Side-chain preferences of a nanobody against a winged helix DNA-binding protein

A helical aspartate, lying near small nonpolar residues and the exposed backbone of a strand, was the most distinctive feature of the site studied on this winged helix DNA-binding protein from Actinomycetes. The binder was a nanobody (VHH), and each variant was made from the running best and compared with it. All structures and outcomes reported here were computed predictions, plausible but never tested by measurement.

Target sequence: MSDPHPTVGLDDTVHQRTRLGILALLRSGVSMEFGALRDTLHLTDGNLNRHIKVLDEAGLIEGSRTTGRGRPRTWFTITEAGRAALDTELTALRALIAAAEE

Starting nanobody: QVQLVESGGGLVQAGGSLRLSCAASGRTSSITVMGWFRRAPGKEREFVATITWKNGKTFYTDSVKGRFTISRDHAKNTVSLQMNSLRPEDTAVYYCAAKVRNDDGDTYKKFKYWGQGTRVTVSA

The predicted pose of the binder on its target:
Amino acid sequence: MSDPHPTVGLDDTVHQRTRLGILALLRSGVSMEFGALRDTLHLTDGNLNRHIKVLDEAGLIEGSRTTGRGRPRTWFTITEAGRAALDTELTALRALIAAAEE
Amino acid sequence: QVQLVESGGGLVQAGGSLRLSCAASGRTSSITVMGWFRRAPGKEREFVATITWKNGKTFYTDSVKGRFTISRDHAKNTVSLQMNSLRPEDTAVYYCAAKVRNDDGDTYKKFKYWGQGTRVTVSA
Repeated sequence: MSDPHPTVGLDDTVHQRTRLGILALLRSGVSMEFGALRDTLHLTDGNLNRHIKVLDEAGLIEGSRTTGRGRPRTWFTITEAGRAALDTELTALRALIAAAEE
Repeated sequence: QVQLVESGGGLVQAGGSLRLSCAASGRTSSITVMGWFRRAPGKEREFVATITWKNGKTFYTDSVKGRFTISRDHAKNTVSLQMNSLRPEDTAVYYCAAKVRNDDGDTYKKFKYWGQGTRVTVSA
């Protein structure tokens, strides 16, 4: 085969149900709070935190903390690297869908 | 706690190549990601390439894919950017940056440590 199969473009860091969901929700550049991500994706705190750590250690998201009186909140945004990685993944998925539908 | 020193910038003709290097020192065991960013005249700083320290996974901005290669030298705690097929639009100050492991009970942080930058000029 001279052309690589579309699955070669899928990335193990991005191609995971939860992490793909996190990146997709953040793709526009929106900032989302930890609890909002958790509730939107129907996750436990531990499960969300596990996937956040993977994305953060890969440099695909970044967080910031807002502080005030009472409880601090953690907000997440996608990085430029994260958007590029997600877009590459989506391109590969589109190619895979096209190949499967032929 | 982490110091980053870039080298390798200079003047090169379009189509040429340069290799940038960034040496990390200090508490390098806390580094999770290293990368290169650039600021062209009159523009905001932009992402070029990153490499994860543990697994060596790389990510590139679209405009440099296939031309630039980021790599890590474990023995020297050095990250490099091989820049081939250079174009005038690659002219910028290139910055090395490092992301470190999150503090206890704290937020996930942006790229915390930055070098002073190395100038790359690509003439037509």

Numbering is sequential along each chain and follows no antibody scheme. In the starting model the aspartate, target D56, met K99 and Y108 of the binder's CDR3. From CDR2, T52 and F59 rested on a nonpolar patch formed by target A58, L60 and A85, while K57 paired with target D11. The framework contributed F47, against target E80 and A81, and K65, hydrogen-bonded to target T88.

1. As for Y108E with K110E, the binder was predicted to end up binding worse. In CDR3, Y108 had lain against target I52, D56 and F76 and hydrogen-bonded to N49 and G63, while K110 had rested on target E62. The variant could not be placed reliably. Two new carboxylates near target D56 and E62 were plausibly repelled, although the effects of the two substitutions could not be separated.

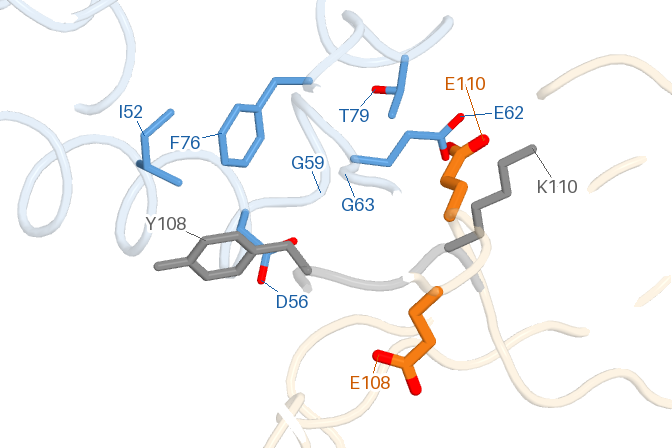
Y108E and K110E laid onto the earlier pose near target I52, D56, E62 and F76, with old side chains gray, new ones orange and target residues blue. In every panel, a dashed line is a polar contact in that particular model; the discussion ignores those that don't recur across predictions.

2. For the K109L variant, predicted binding to the target persisted essentially unchanged. This CDR3 lysine had only grazed target D56, E62 and G63, and leucine grazed E62 alone. Neither side chain appeared to contribute much, and the starting design remained the running best.

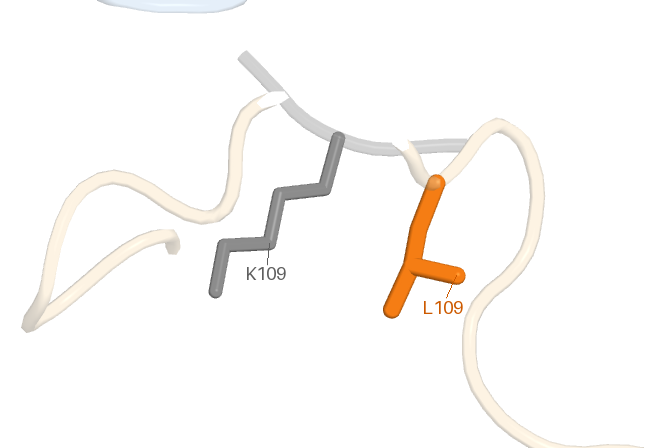
K109L, with the old binder laid onto the new pose and no target residue near enough to be drawn.

3. The K57F variant, modelled in complex with the target, was seemingly a weaker binder. The substitution removed the salt bridge between CDR2 and D11, in a loop of the target, and no dependable pose emerged. A phenyl ring offers no positive charge to an aspartate, which probably accounted for the loss.

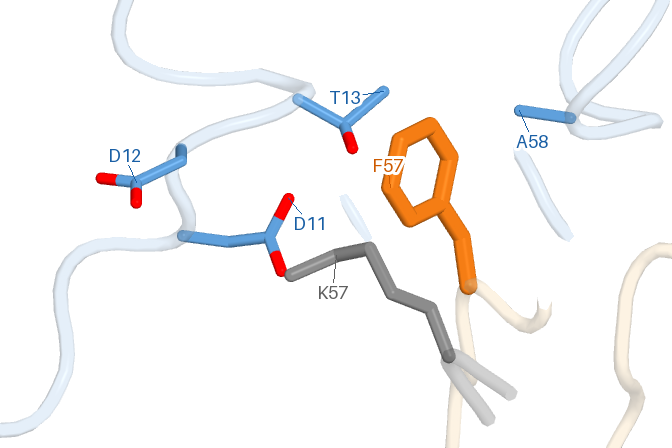
K57F beside target D11, D12, T13 and A58.

4. As for K57Y, the binder again ended up with worse predicted binding. The salt bridge to target D11 was forfeited and the placement was uncertain. Tyrosine can donate a hydrogen bond, but its hydroxyl apparently could not stand in for a charge beside target D11 and D12, so K57 stayed.

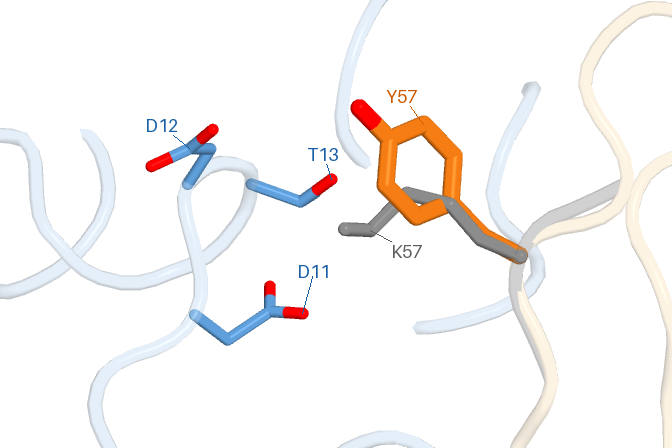
K57Y laid onto the earlier pose, beside target D11, D12 and T13.

5. For the Y108W variant, modelled binding probably stayed about the same. Tryptophan gave up the hydrogen bond to target N49, but kept the packing on I52, D56 and F76 and the backbone hydrogen bond with G63. It also spread onto target G63 and T74, which may have offset the lost polar contact. The substitution was not carried forward.

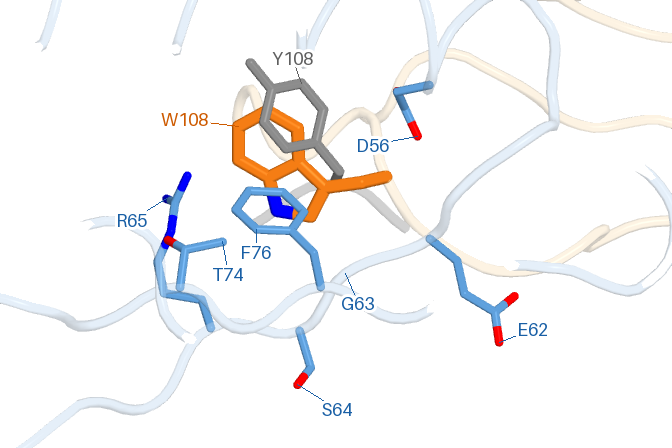
Y108W among target D56, G63, T74 and F76.

6. The K110R variant, modelled with the target, was seemingly no different as a binder. Arginine lay against target E62 as lysine had, and added a salt bridge to it. Exposed ion pairs often yield little once the cost of shedding water is paid, which may have been the case here. The running best kept K110.

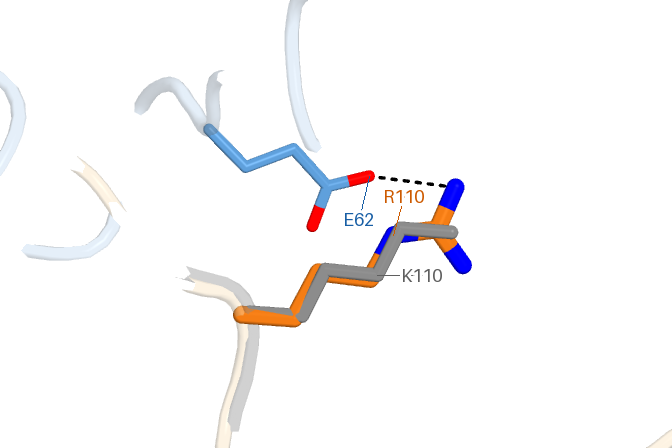
K110R next to target E62.

7. As for K99R, the binder was predicted to end up binding better. Like lysine, arginine at this CDR3 position formed a salt bridge with target D56 and hydrogen bonds to the backbone of D56 and I61, while its packing shifted from D56 to G59. The flat guanidinium group, with donors pointing in several directions, may have satisfied these acceptors with better geometry. This variant became the running best.

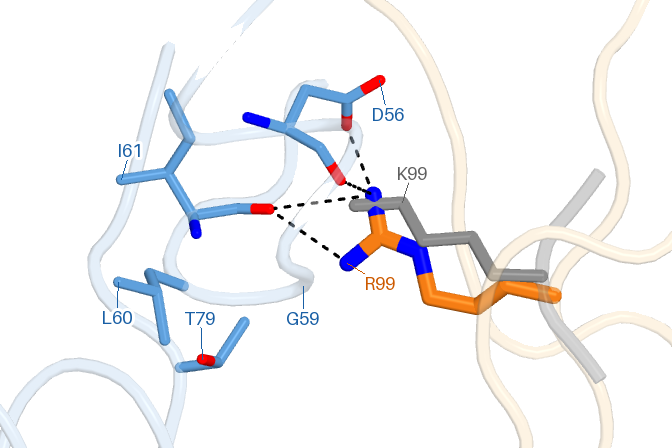
K99R among target D56, G59, L60 and I61.

8. For the T52V variant, computed binding to the target probably improved. Both residues sat against target A58, so the contacts alone did not explain the gain. Valine has nearly the shape of threonine with a methyl in place of the hydroxyl, and presumably made a better CDR2 partner for an alanine. V52 was carried forward with R99.

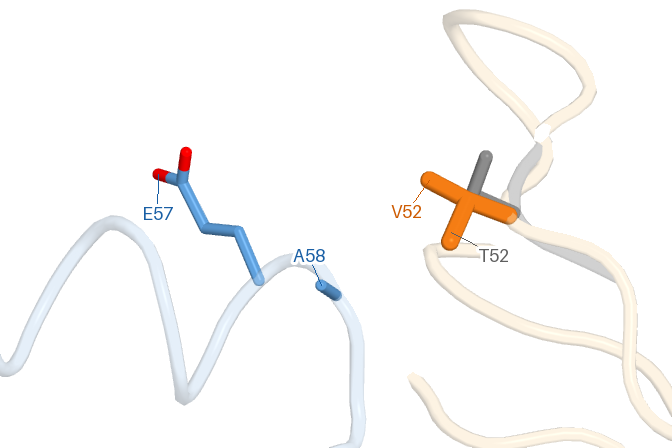
T52V beside target E57 and A58.

9. The variant combining V52L and Y108L was, in the model, seemingly a weaker binder. L52 still met target A58. Y108 packed only on target D56 in the running best, whereas L108 also reached E62, G63 and F76. Elsewhere, binder F47 gained contact with target A84, and binder F59 with target A58. The broader contact therefore did not explain the result. Leucine may have been too bulky at position 52, but neither substitution was tested alone.

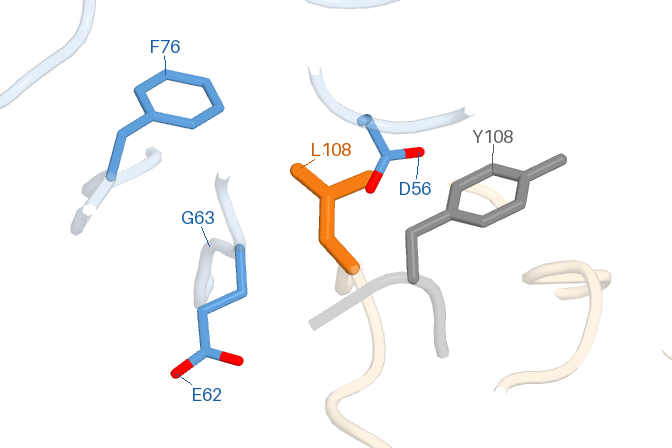
Y108L among target D56, E62, G63 and F76.

10. As for V52I with Y108W, the binder ended up with worse predicted binding. I52 remained on target A58, while W108 exchanged packing on target D56 for G63 and T74 and made a backbone hydrogen bond with G63. Because Y108W alone had been neutral, suspicion fell on the extra carbon at position 52, although that earlier comparison was made before R99 and V52 were present.

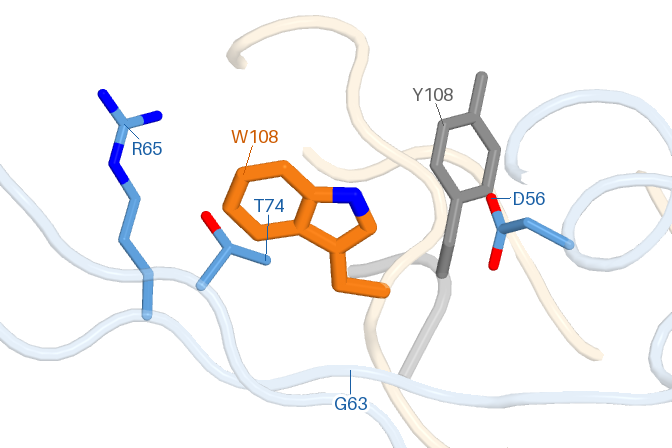
Y108W among target D56, G63, R65 and T74.

11. For the F59M and R99L variant, predicted binding deteriorated sharply. F59 had covered target L60 and A85, and R99 had held target D56 and the backbone of I61. Without them, no credible pose was found. Leucine can make neither of the arginine's polar bonds, and flexible methionine may cover the patch less well than a ring, so either or both could have been responsible.

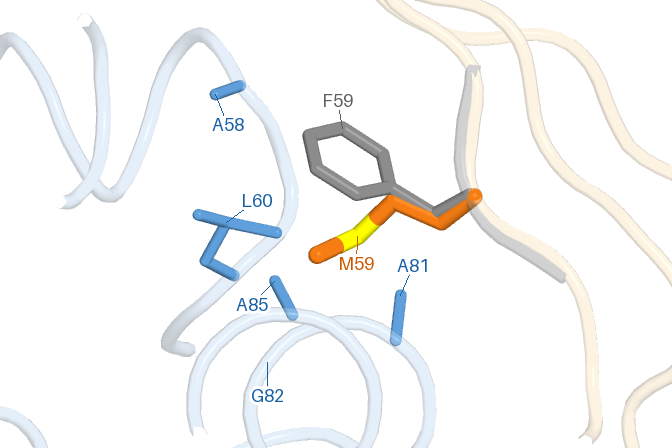
F59M laid onto the earlier pose, near target A58, L60, A81 and A85.

12. The variant carrying Y108I and K110R, modelled in complex, seemed to bind about as well as the running best. I108 leaned on target G63 where tyrosine had leaned on D56, and R110 preserved the contact with target E62. An aromatic ring at position 108 thus appeared dispensable, at least alongside R110. Neither substitution was retained.

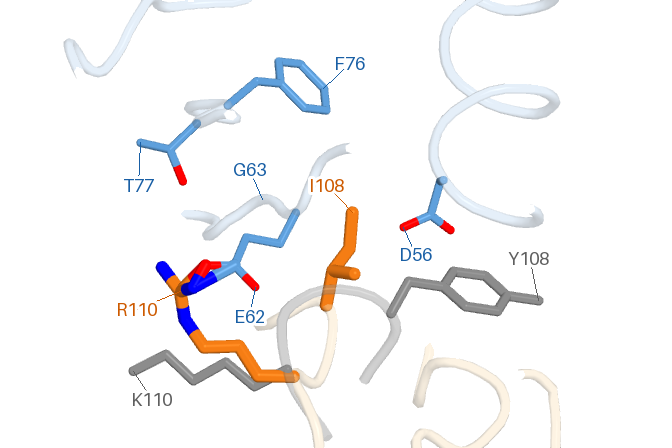
Y108I and K110R near target D56, E62, G63 and F76.

13. As for T32W, the binder was expected to end up binding worse. In CDR1, threonine had scarcely reached target E57, whereas tryptophan pressed against it. The added contact did not itself explain the decline, but a large ring could have screened the glutamate from water without offering a compensating charge.

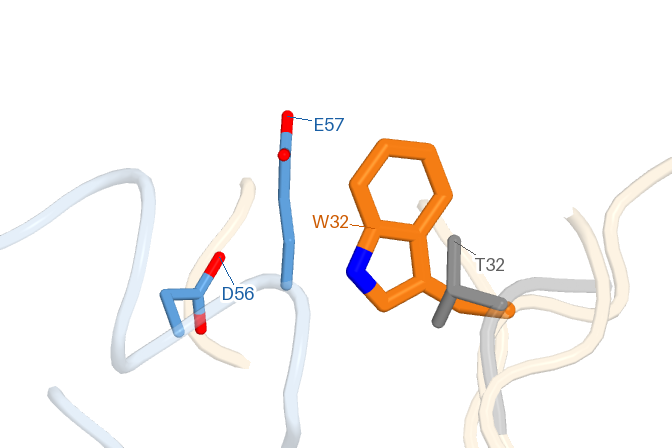
T32W beside target D56 and E57.

14. For the F59E and Y108L variant, computed binding deteriorated greatly. F59 had packed against target L60 and A85, and Y108 against target D56, but the variant had no trustworthy placement. Burying a carboxylate on the nonpolar patch was the likelier cause, since L108 had allowed a defined pose in variant 9, though a contribution from it could not be excluded.

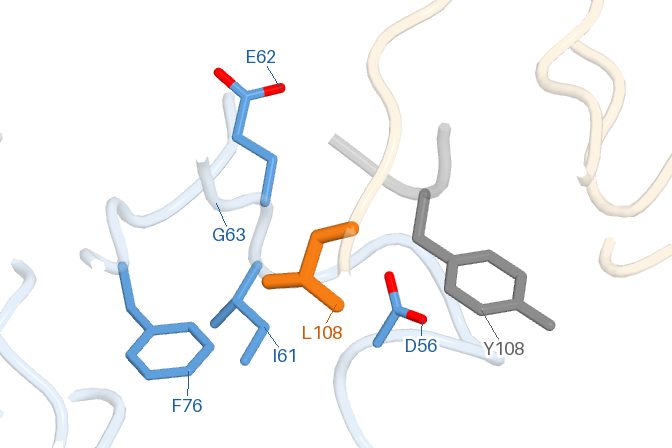
Y108L near target D56, I61, E62, G63 and F76.

15. The D106Q and K109G variant, modelled in complex with the target, was seemingly a stronger binder. Both of the original CDR3 residues had made only glancing contacts, D106 with target R65 and K109 with target E62 and G63. Q106 now settled against target R65, and the backbone of G109 hydrogen-bonded to target D56. Glycine may have allowed the loop a more favorable conformation, but the gain could be assigned only to the pair. Both entered the running best.

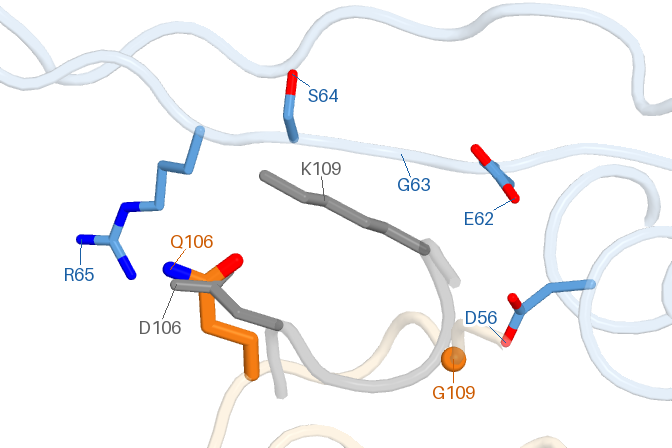
D106Q and K109G near target D56, E62, G63 and R65.

16. As for V33H, the binder was predicted to end up binding worse. In the running best this CDR1 valine only brushed target E57, A58 and G59. Histidine hydrogen-bonded to the backbone of target E57 and G59 and packed against G59, and binder D62 gained a hydrogen bond to target T88. However, the backbone hydrogen bonds from binder F47 to target E80 and from binder G109 to target D56 disappeared, as did the packing of R99 on target G59. The larger side chain seemed to win its contacts by displacing more useful ones, and V33 was kept.

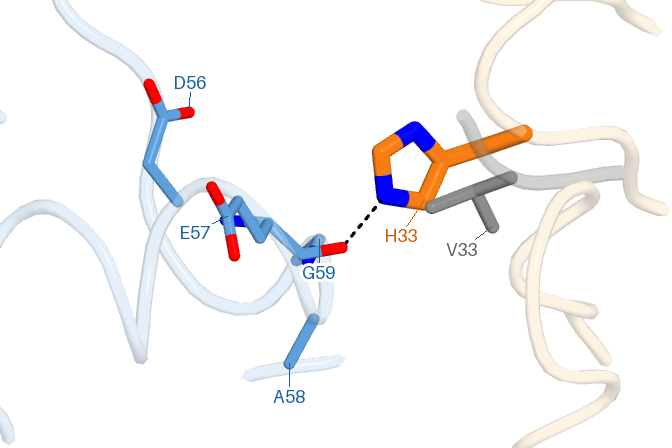
V33H beside target D56, E57, A58 and G59.

The best design overall was variant 15, which carried T52V, K99R, D106Q and K109G and was predicted to bind far better than the starting nanobody. Its interface was modelled with confidence.

Final nanobody: QVQLVESGGGLVQAGGSLRLSCAASGRTSSITVMGWFRRAPGKEREFVATIVWKNGKTFYTDSVKGRFTISRDHAKNTVSLQMNSLRPEDTAVYYCAARVRNDDGQTYGKFKYWGQGTRVTVSA

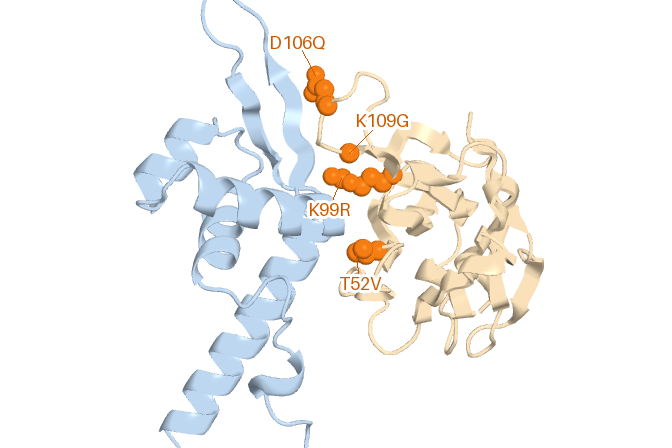
The whole final complex, with the target pale blue, the binder pale orange and the side chains that differ from the start shown as orange spheres.

Taken together, the predictions favored a binder that met two target aspartates with positive charge and covered the neighboring nonpolar patch closely. At binder position 99, arginine was preferred to lysine for engaging target D56 and the nearby backbone. At position 57, lysine suited target D11 better than either aromatic residue tried. The patch of target A58, L60 and A85 was best served by a compact valine at position 52 and a phenylalanine at 59. Framework F47, on target E80, A81 and A84, and K65, on target T88, extended the interface but were never varied.

In CDR3, the models favored glutamine at 106 together with glycine at 109, facing target R65 and D56 respectively. Y108 finally lay across target I52, D56, G63, T74 and F76, although tryptophan or isoleucine was tolerated there in some settings, and position 110 accepted lysine or arginine beside target E62. The predictions disfavored bulky rings at CDR1 positions 32 and 33. On the less direct evidence of paired substitutions, they also argued against glutamate at 59, 108 or 110, side chains larger than valine at 52, and the joint loss of F59 and R99. Additional contacts alone were a poor guide to predicted binding, which appeared to depend more on matching each side chain's size and charge to the target surface beneath it.